Designing a minibinder against a cupin

The target was a cupin from Actinomycetes, possibly a single domain of a larger protein. Its binding site consisted mostly of loops, together with a few strand residues.

Target sequence: MYSDAAGESHFEDIRMPGGHRRSDVSTSVAWWSERMPVRHVIWRRVEEEAPPTTPHNAPRRQLIVPLSGGVELEVSTGERRTVLPGQIILVEDTTGKGHVTRALDDSTRVTLMLELGDEELFGDQ

Starting binder, a helical protein of 79 residues: SMRKLTKKEIYEIAAEVSEEAQVRMNEAHESGELEGYSGDEKVDVLMGLAADVLLERHGEYSPENKEAIDNVIFDNYQQ

Predicted complex (target, then binder):
């Protein structure tokens, strides 16, 4: 999720940065991302769900990893997407019109928020 | 106000204040004032703008009511 030059926020399907199968660190056949530097990890548990947020920016460039419960995100164009456990979203709309977040239900919602370092990990290519 | 606000009142005030704080935050971004700020520094700026809006539009609240409103504003910005 990012802001364009006009300040509109958008969703974009992106690939994890880097690599492929790595046999040098595992006996399994697996696809491996590159290492992603992380400044901080915040674990957040919602004890009581609030109304939907107002439109706001992401405070920082971060990966959002739901562990339980889910949200619906709405970008400034009105497009909506759900984010559920097993999905990951990169939030980068640090300027512009921002986005709205709403809980999908009143179930306990637990989320990891990983602030990324300054490195360009998700290029256009 | 010295009386304890209801949850509904807290959410309504926080939403109003957050909307204006976001407008002011966008102005700060556009002017270049926030260039080089960390995420934590930007959160501090937003919370300061929200405090200004709250005082301007609603005046002073008891410490308990202000804390409750501030917590909702902070949580709104984190999502």

All structures and outcomes described here came from computation, and no affinity was measured. A script chose the mutations and made them in the best design so far, called the reference, with which each mutant was then compared.

In the starting model, the binder's first helix ran along the target loop from Glu48 to Asn57 and reached target Thr94 and Thr95. Its second helix met target Arg60, while its third helix and tail lay against the same long loop and the nearby strands.

The first mutant was His29Tyr. In the binder's first helix, His29 rested against target Thr95 and formed a hydrogen bond to the backbone of target Thr94. The mutation was predicted to impair binding and was dropped. Tyrosine made both of the same contacts, so these did not explain the result, although its larger ring may have fitted less comfortably.

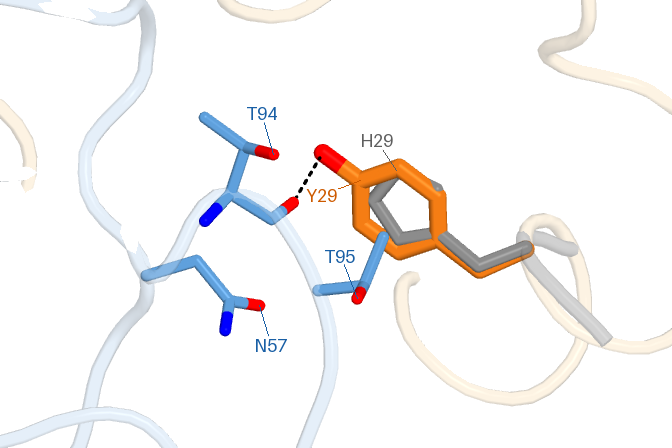
His29Tyr is shown with the old side chain in gray, the new one in orange, and target Asn57, Thr94 and Thr95 in blue. Only one of the repeated predictions is pictured each time, with dashes for its possible hydrogen bonds; the text counts only contacts that most of the models share.

Ile73Val shortened a third-helix residue that had no lasting contact with the target. Predicted binding was stronger, and this mutant became the reference. Valine also stayed clear of the target. Removing a methyl group may have adjusted the binder's internal packing, but the contacts offered no explanation.

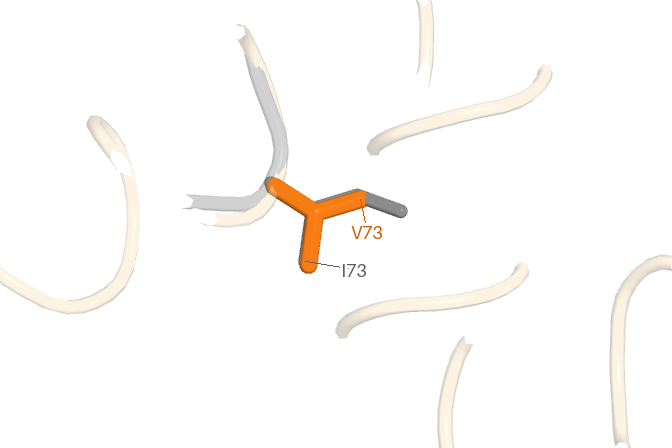
Ile73Val is shown with no target residue near enough to draw.

Met25Leu+Leu46Met+Arg57Asn+Gln78Asn altered all three binder helices. Of the original residues only Gln78 reached the target, brushing its Pro59, Arg60 and Met113. The mutant was predicted to bind better, and all four mutations were carried forward. Asn78 kept those light contacts, Leu25 grazed target Asn57, and the unchanged binder Val43 now lay against target Pro59. The binder may have settled more snugly on the loop, though no single mutation could be credited.

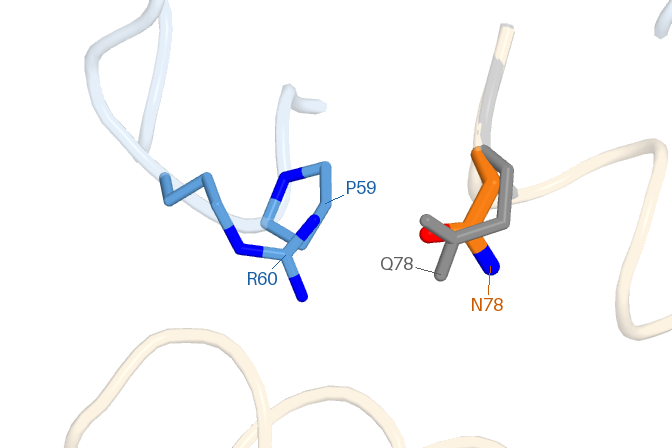
Gln78Asn is shown beside target Pro59 and Arg60.

Next came Tyr11Leu+Leu25Met+His29Glu+Asn76Arg. Binder Tyr11 had covered target Ala50 and Pro51, while Leu25 and His29 met target Asn57 and Thr95, respectively. Binder Asn76, in the third helix, lay against target Thr53, hydrogen bonded to the side chain and backbone of Thr54, and bonded through its own backbone to target His56. Predicted binding was far weaker, and the reference stood. The mutant could not be placed reliably on the target. A long arginine probably could not reproduce the close bonds of asparagine, but the other mutations may also have contributed.

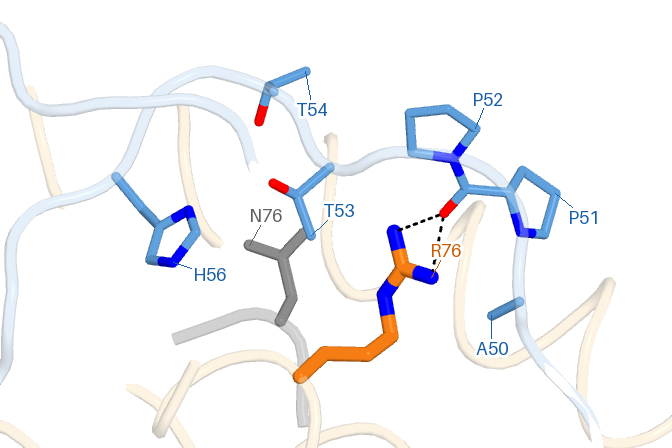
Asn76Arg is shown along target Ala50 to Thr54, with target His56.

Tyr11Val changed only the first-helix residue that covered target Ala50 and Pro51. It was predicted to impair binding greatly, so tyrosine was retained. Valine still touched Pro51 but no longer reached Ala50. Aromatic rings often stack well on proline, and a short, branched side chain probably covered too little of this patch.

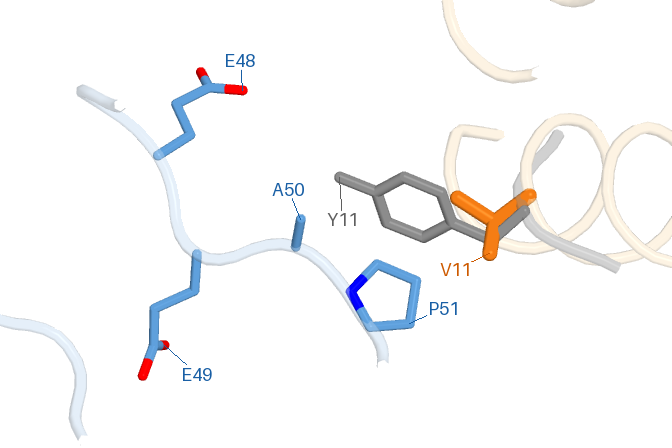
Tyr11Val is shown with target Glu48, Glu49, Ala50 and Pro51.

Tyr77Trp enlarged a third-helix ring that sat against target His56 and Pro59. By the model, this mutant was less likely to bind, and it was set aside. Tryptophan kept both partners, but binder Val43 lost its contact with target Pro59. The bulkier ring may have held the second helix away from the loop.

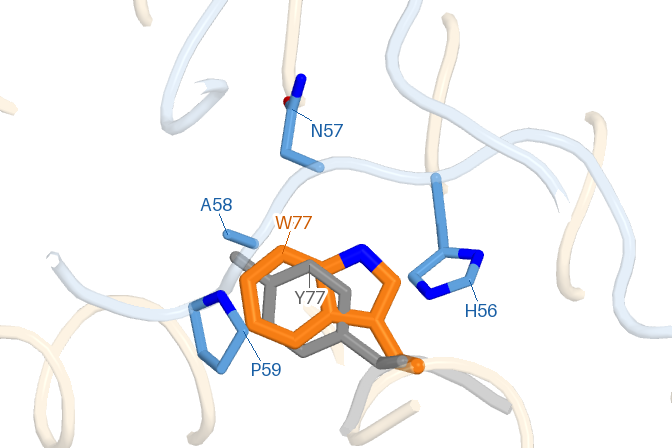
Tyr77Trp is shown with target His56, Asn57, Ala58 and Pro59.

Glu19Leu+Asp40Thr+Asp75Leu+Asn76Asp replaced four polar interface residues. Binder Glu19 had leaned on target Thr54, binder Asp40 and Asp75 had formed salt bridges with target Arg60 and Arg44, respectively, and Asn76 had bonded to the target loop. The mutant was predicted to bind far worse and was discarded. No dependable binding arrangement emerged. Removing the acidic partners of both arginines was a plausible cause, as was losing the amide donor of Asn76, but these effects could not be separated.

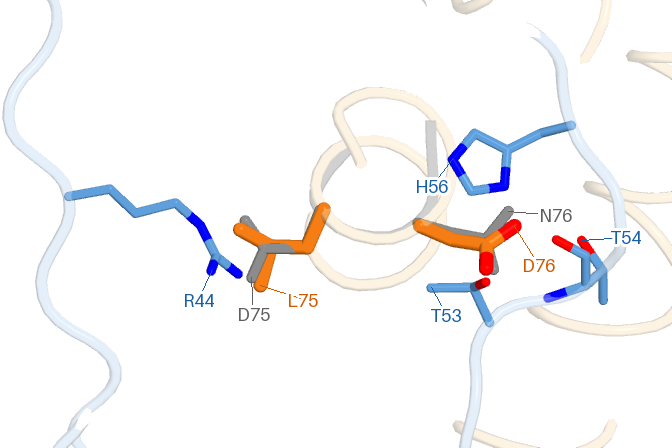
Asn76Asp and Asp75Leu are overlaid on the reference pose, with target Arg44, Thr53, Thr54 and His56.

Glu19Lys+Asn26Asp+Gly39Glu+Asp40Pro involved the first two helices. Binder Glu19 touched target Thr54, Asn26 hydrogen bonded to target Asn57, Gly39 skimmed target Pro59 and Arg60, and Asp40 paired with that arginine. Predicted binding was much weaker, and none of the mutations was kept. The binder's position became uncertain. Proline could not form the salt bridge and glutamate may have crowded the loop, although neither was tested alone.

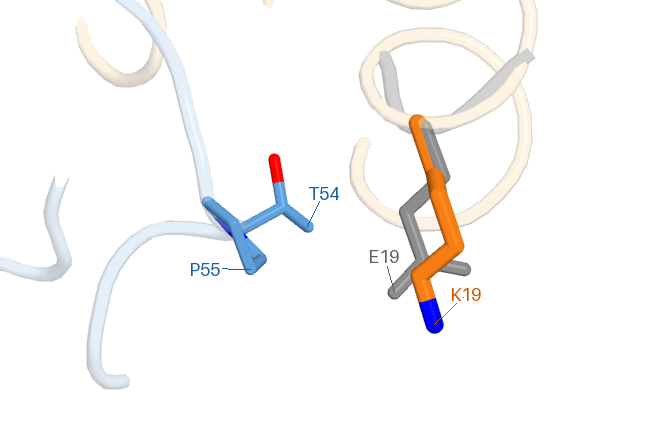
Glu19Lys is superimposed on the reference pose beside target Thr54 and Pro55.

Tyr11Leu+His29Tyr+Asp44Leu+Asn76Arg again changed the binder residues facing target Pro51, Thr95 and Thr54, along with binder Asp44, which had no regular target partner. The combination was predicted to impair binding severely and was dropped. The model gave no trustworthy placement from which to read contacts. This mutant shared Tyr11Leu and Asn76Arg with an earlier one that fared similarly, casting suspicion on that pair without distinguishing between them.

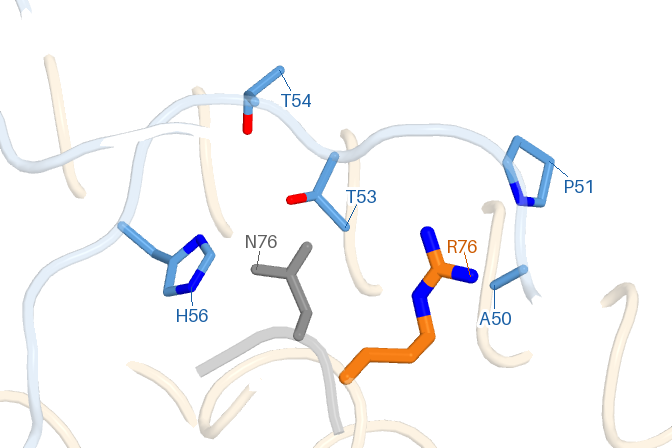
Asn76Arg is shown with target Ala50, Pro51, Thr53, Thr54 and His56.

His29Arg put a long, positively charged side chain in place of the ring resting on target Thr95. This mutant was predicted to bind worse, so histidine stayed. Arginine kept the Thr95 contact and added a hydrogen bond to target Asn57, while binder Gln22 lost its bond to the backbone of that residue. The new bond may thus have come at the expense of an existing one.

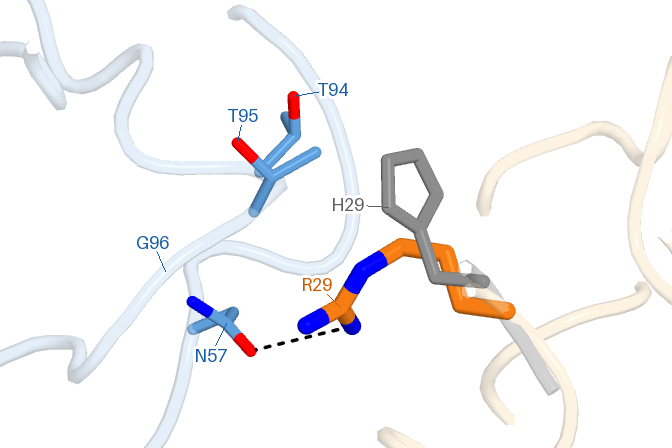
His29Arg is shown with target Asn57, Thr94, Thr95 and Gly96.

Gly39Met added a side chain where the second helix passed close to target Pro59 and Arg60. By the model, the mutant was far less likely to bind, and glycine was retained. No convincing bound arrangement was found. Glycine lets a backbone approach another surface closely, and there was probably no room here for methionine.

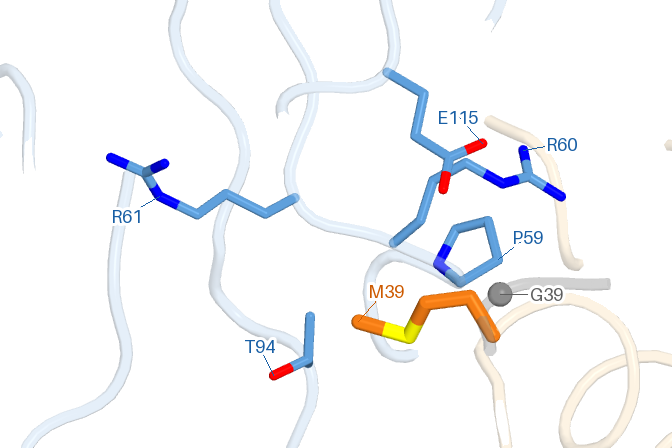
Gly39Met is shown with target Pro59, Arg60, Arg61, Thr94 and Glu115.

Ser18Val+Asp40Glu+Asn76Tyr+Gln79Ile included the binder's terminal residue. Gln79 had nestled against target Arg44, Thr53 and Thr101, hydrogen bonding to target Arg109 and, through its backbone, to target His99 and Thr101. Binder Ser18 brushed target Thr54, while Asp40 held its salt bridge and Asn76 its loop bonds. Predicted binding was far weaker, leaving the reference unchanged. The mutant's placement was too uncertain to interpret. Losing both amide side chains may have undone much of the hydrogen bonding, but no mutation could be singled out.

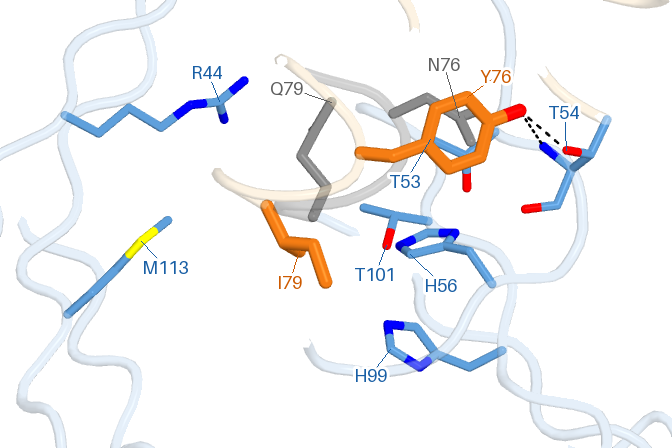
Gln79Ile and Asn76Tyr are shown with target Arg44, Thr53, Thr54, His56, His99, Thr101 and Met113.

Val23Glu introduced a charge at a first-helix position with no persistent target contact. It was predicted to improve binding, and the mutant became the reference. Glutamate found no target partner either, and binder Gln22 lost its bond to the backbone of target Asn57, so the contacts did not account for the gain. Glutamate favors helices more than valine does and may have steadied this one. The result also suggested that losing the Gln22 bond was not enough to explain His29Arg.

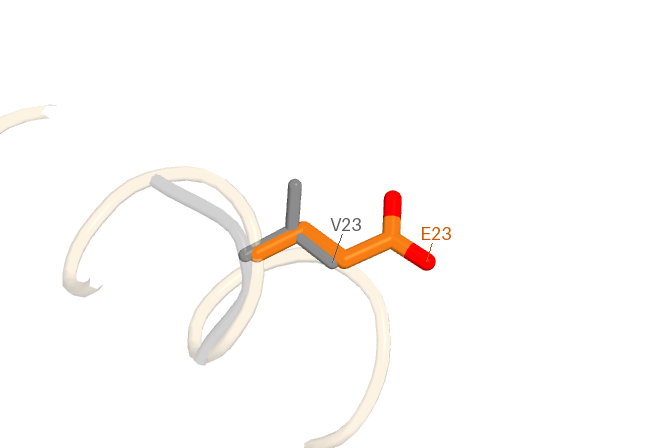
Val23Glu is shown with no target residue within drawing range.

In Lys4Glu+Val43Ile+Asn65Leu+Lys66Ile, the only original residue in steady contact was binder Val43, against target Pro59. The mutant was predicted to bind much worse and was not kept. Ile43 still met Pro59, and the other new residues stayed off the target. Elsewhere, binder Tyr11 lost target Ala50, Asn26 lost its bond to target Asn57, and Asn76 no longer rested on target Thr53. Such scattered losses suggested a shift of the binder, which any of the four mutations might have caused.

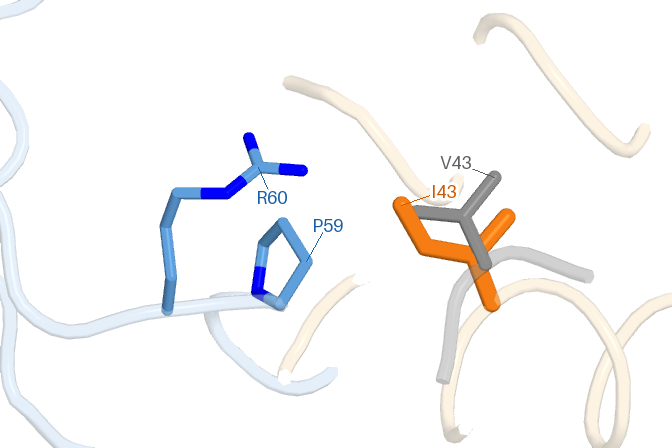
Val43Ile is shown next to target Pro59 and Arg60.

Tyr61Leu changed a binder loop residue that did not engage the target. Predicted binding was essentially unchanged, and the reference was retained. Leucine likewise made no lasting contact, which probably explained the tolerance.

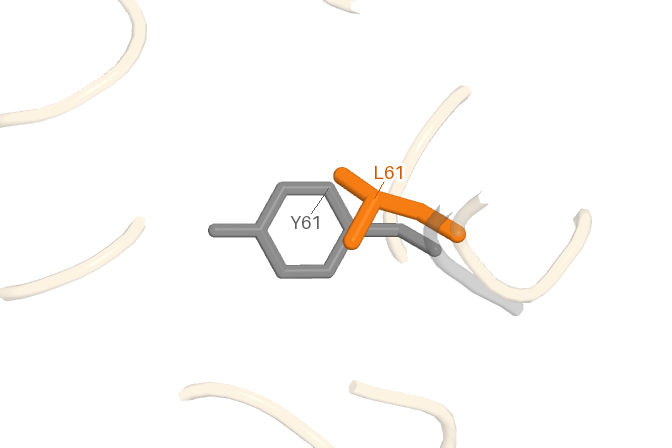
Tyr61Leu is shown with no target residue close enough to include.

Asp40Tyr replaced the second-helix acid that paired with target Arg60. The mutation was predicted to impair binding greatly and was rejected. Tyrosine lay against target His40, Ile42, Arg60 and Glu115 and hydrogen bonded to His40 and Glu115, but the salt bridge was gone. A wider spread of contacts apparently could not replace a well-placed charge, and the ring's bulk may have added to the cost.

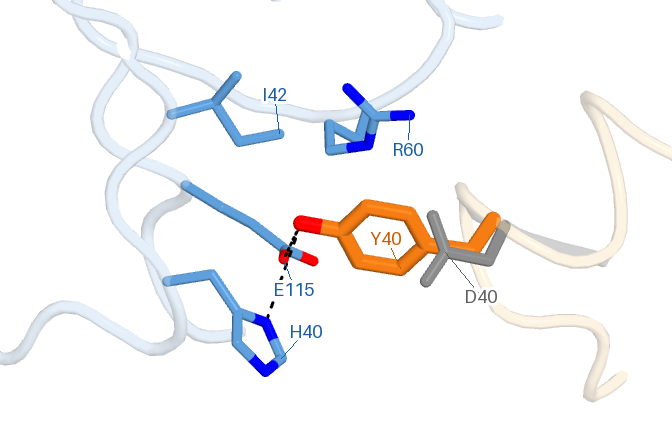
Asp40Tyr is shown among target His40, Ile42, Arg60 and Glu115.

Glu35Lys reversed the charge of a binder loop residue with no stable target partner. The mutant was predicted to bind about as well as the reference and was not adopted. Lysine also remained free of the target, suggesting that charge mattered little here.

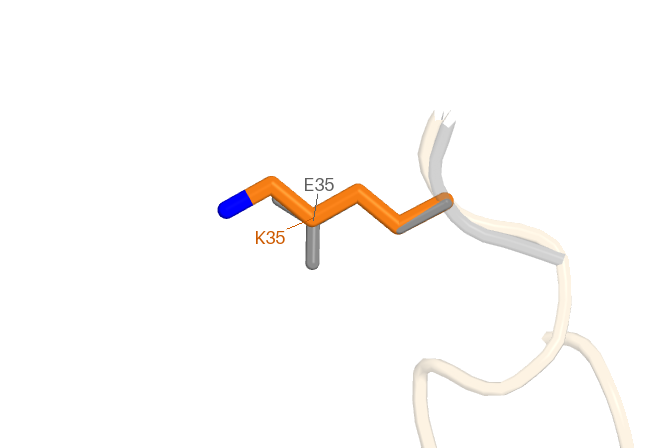
Glu35Lys is shown with no target residue near enough to appear.

The best design was therefore Val23Glu+Met25Leu+Leu46Met+Arg57Asn+Ile73Val+Gln78Asn. It was predicted to bind far better than the starting binder, and its interface was modelled with confidence.

Final sequence: SMRKLTKKEIYEIAAEVSEEAQERLNEAHESGELEGYSGDEKVDVMMGLAADVLLENHGEYSPENKEAIDNVVFDNYNQ

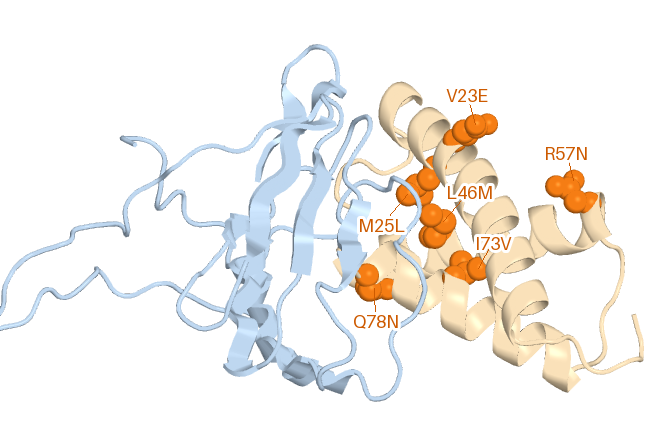
The final complex is shown with the target in pale blue, the binder in pale orange, and side chains that differ from the start as orange spheres.

Overall, the predictions favored keeping the main contacts and making changes around them. Single mutations supported an aromatic Tyr11 over target Ala50 and Pro51, a minimal Gly39 beside target Pro59, and an acidic Asp40 opposite target Arg60. They also favored histidine over tyrosine or arginine at binder position 29, and tyrosine over tryptophan at 77. The modelled contacts and combined mutants gave less direct support to an acidic Asp75 facing target Arg44, a compact amide at Asn76 for target Thr54, and Gln79 bonding to target His99, Thr101 and Arg109.

The predicted gains came from mutations at the edge of the interface or away from it. What the predictions disfavored was shrinking binder residue 11, adding bulk at 29, 39 or 77, and giving up the salt bridge at 40, even for a side chain that touched more of the target.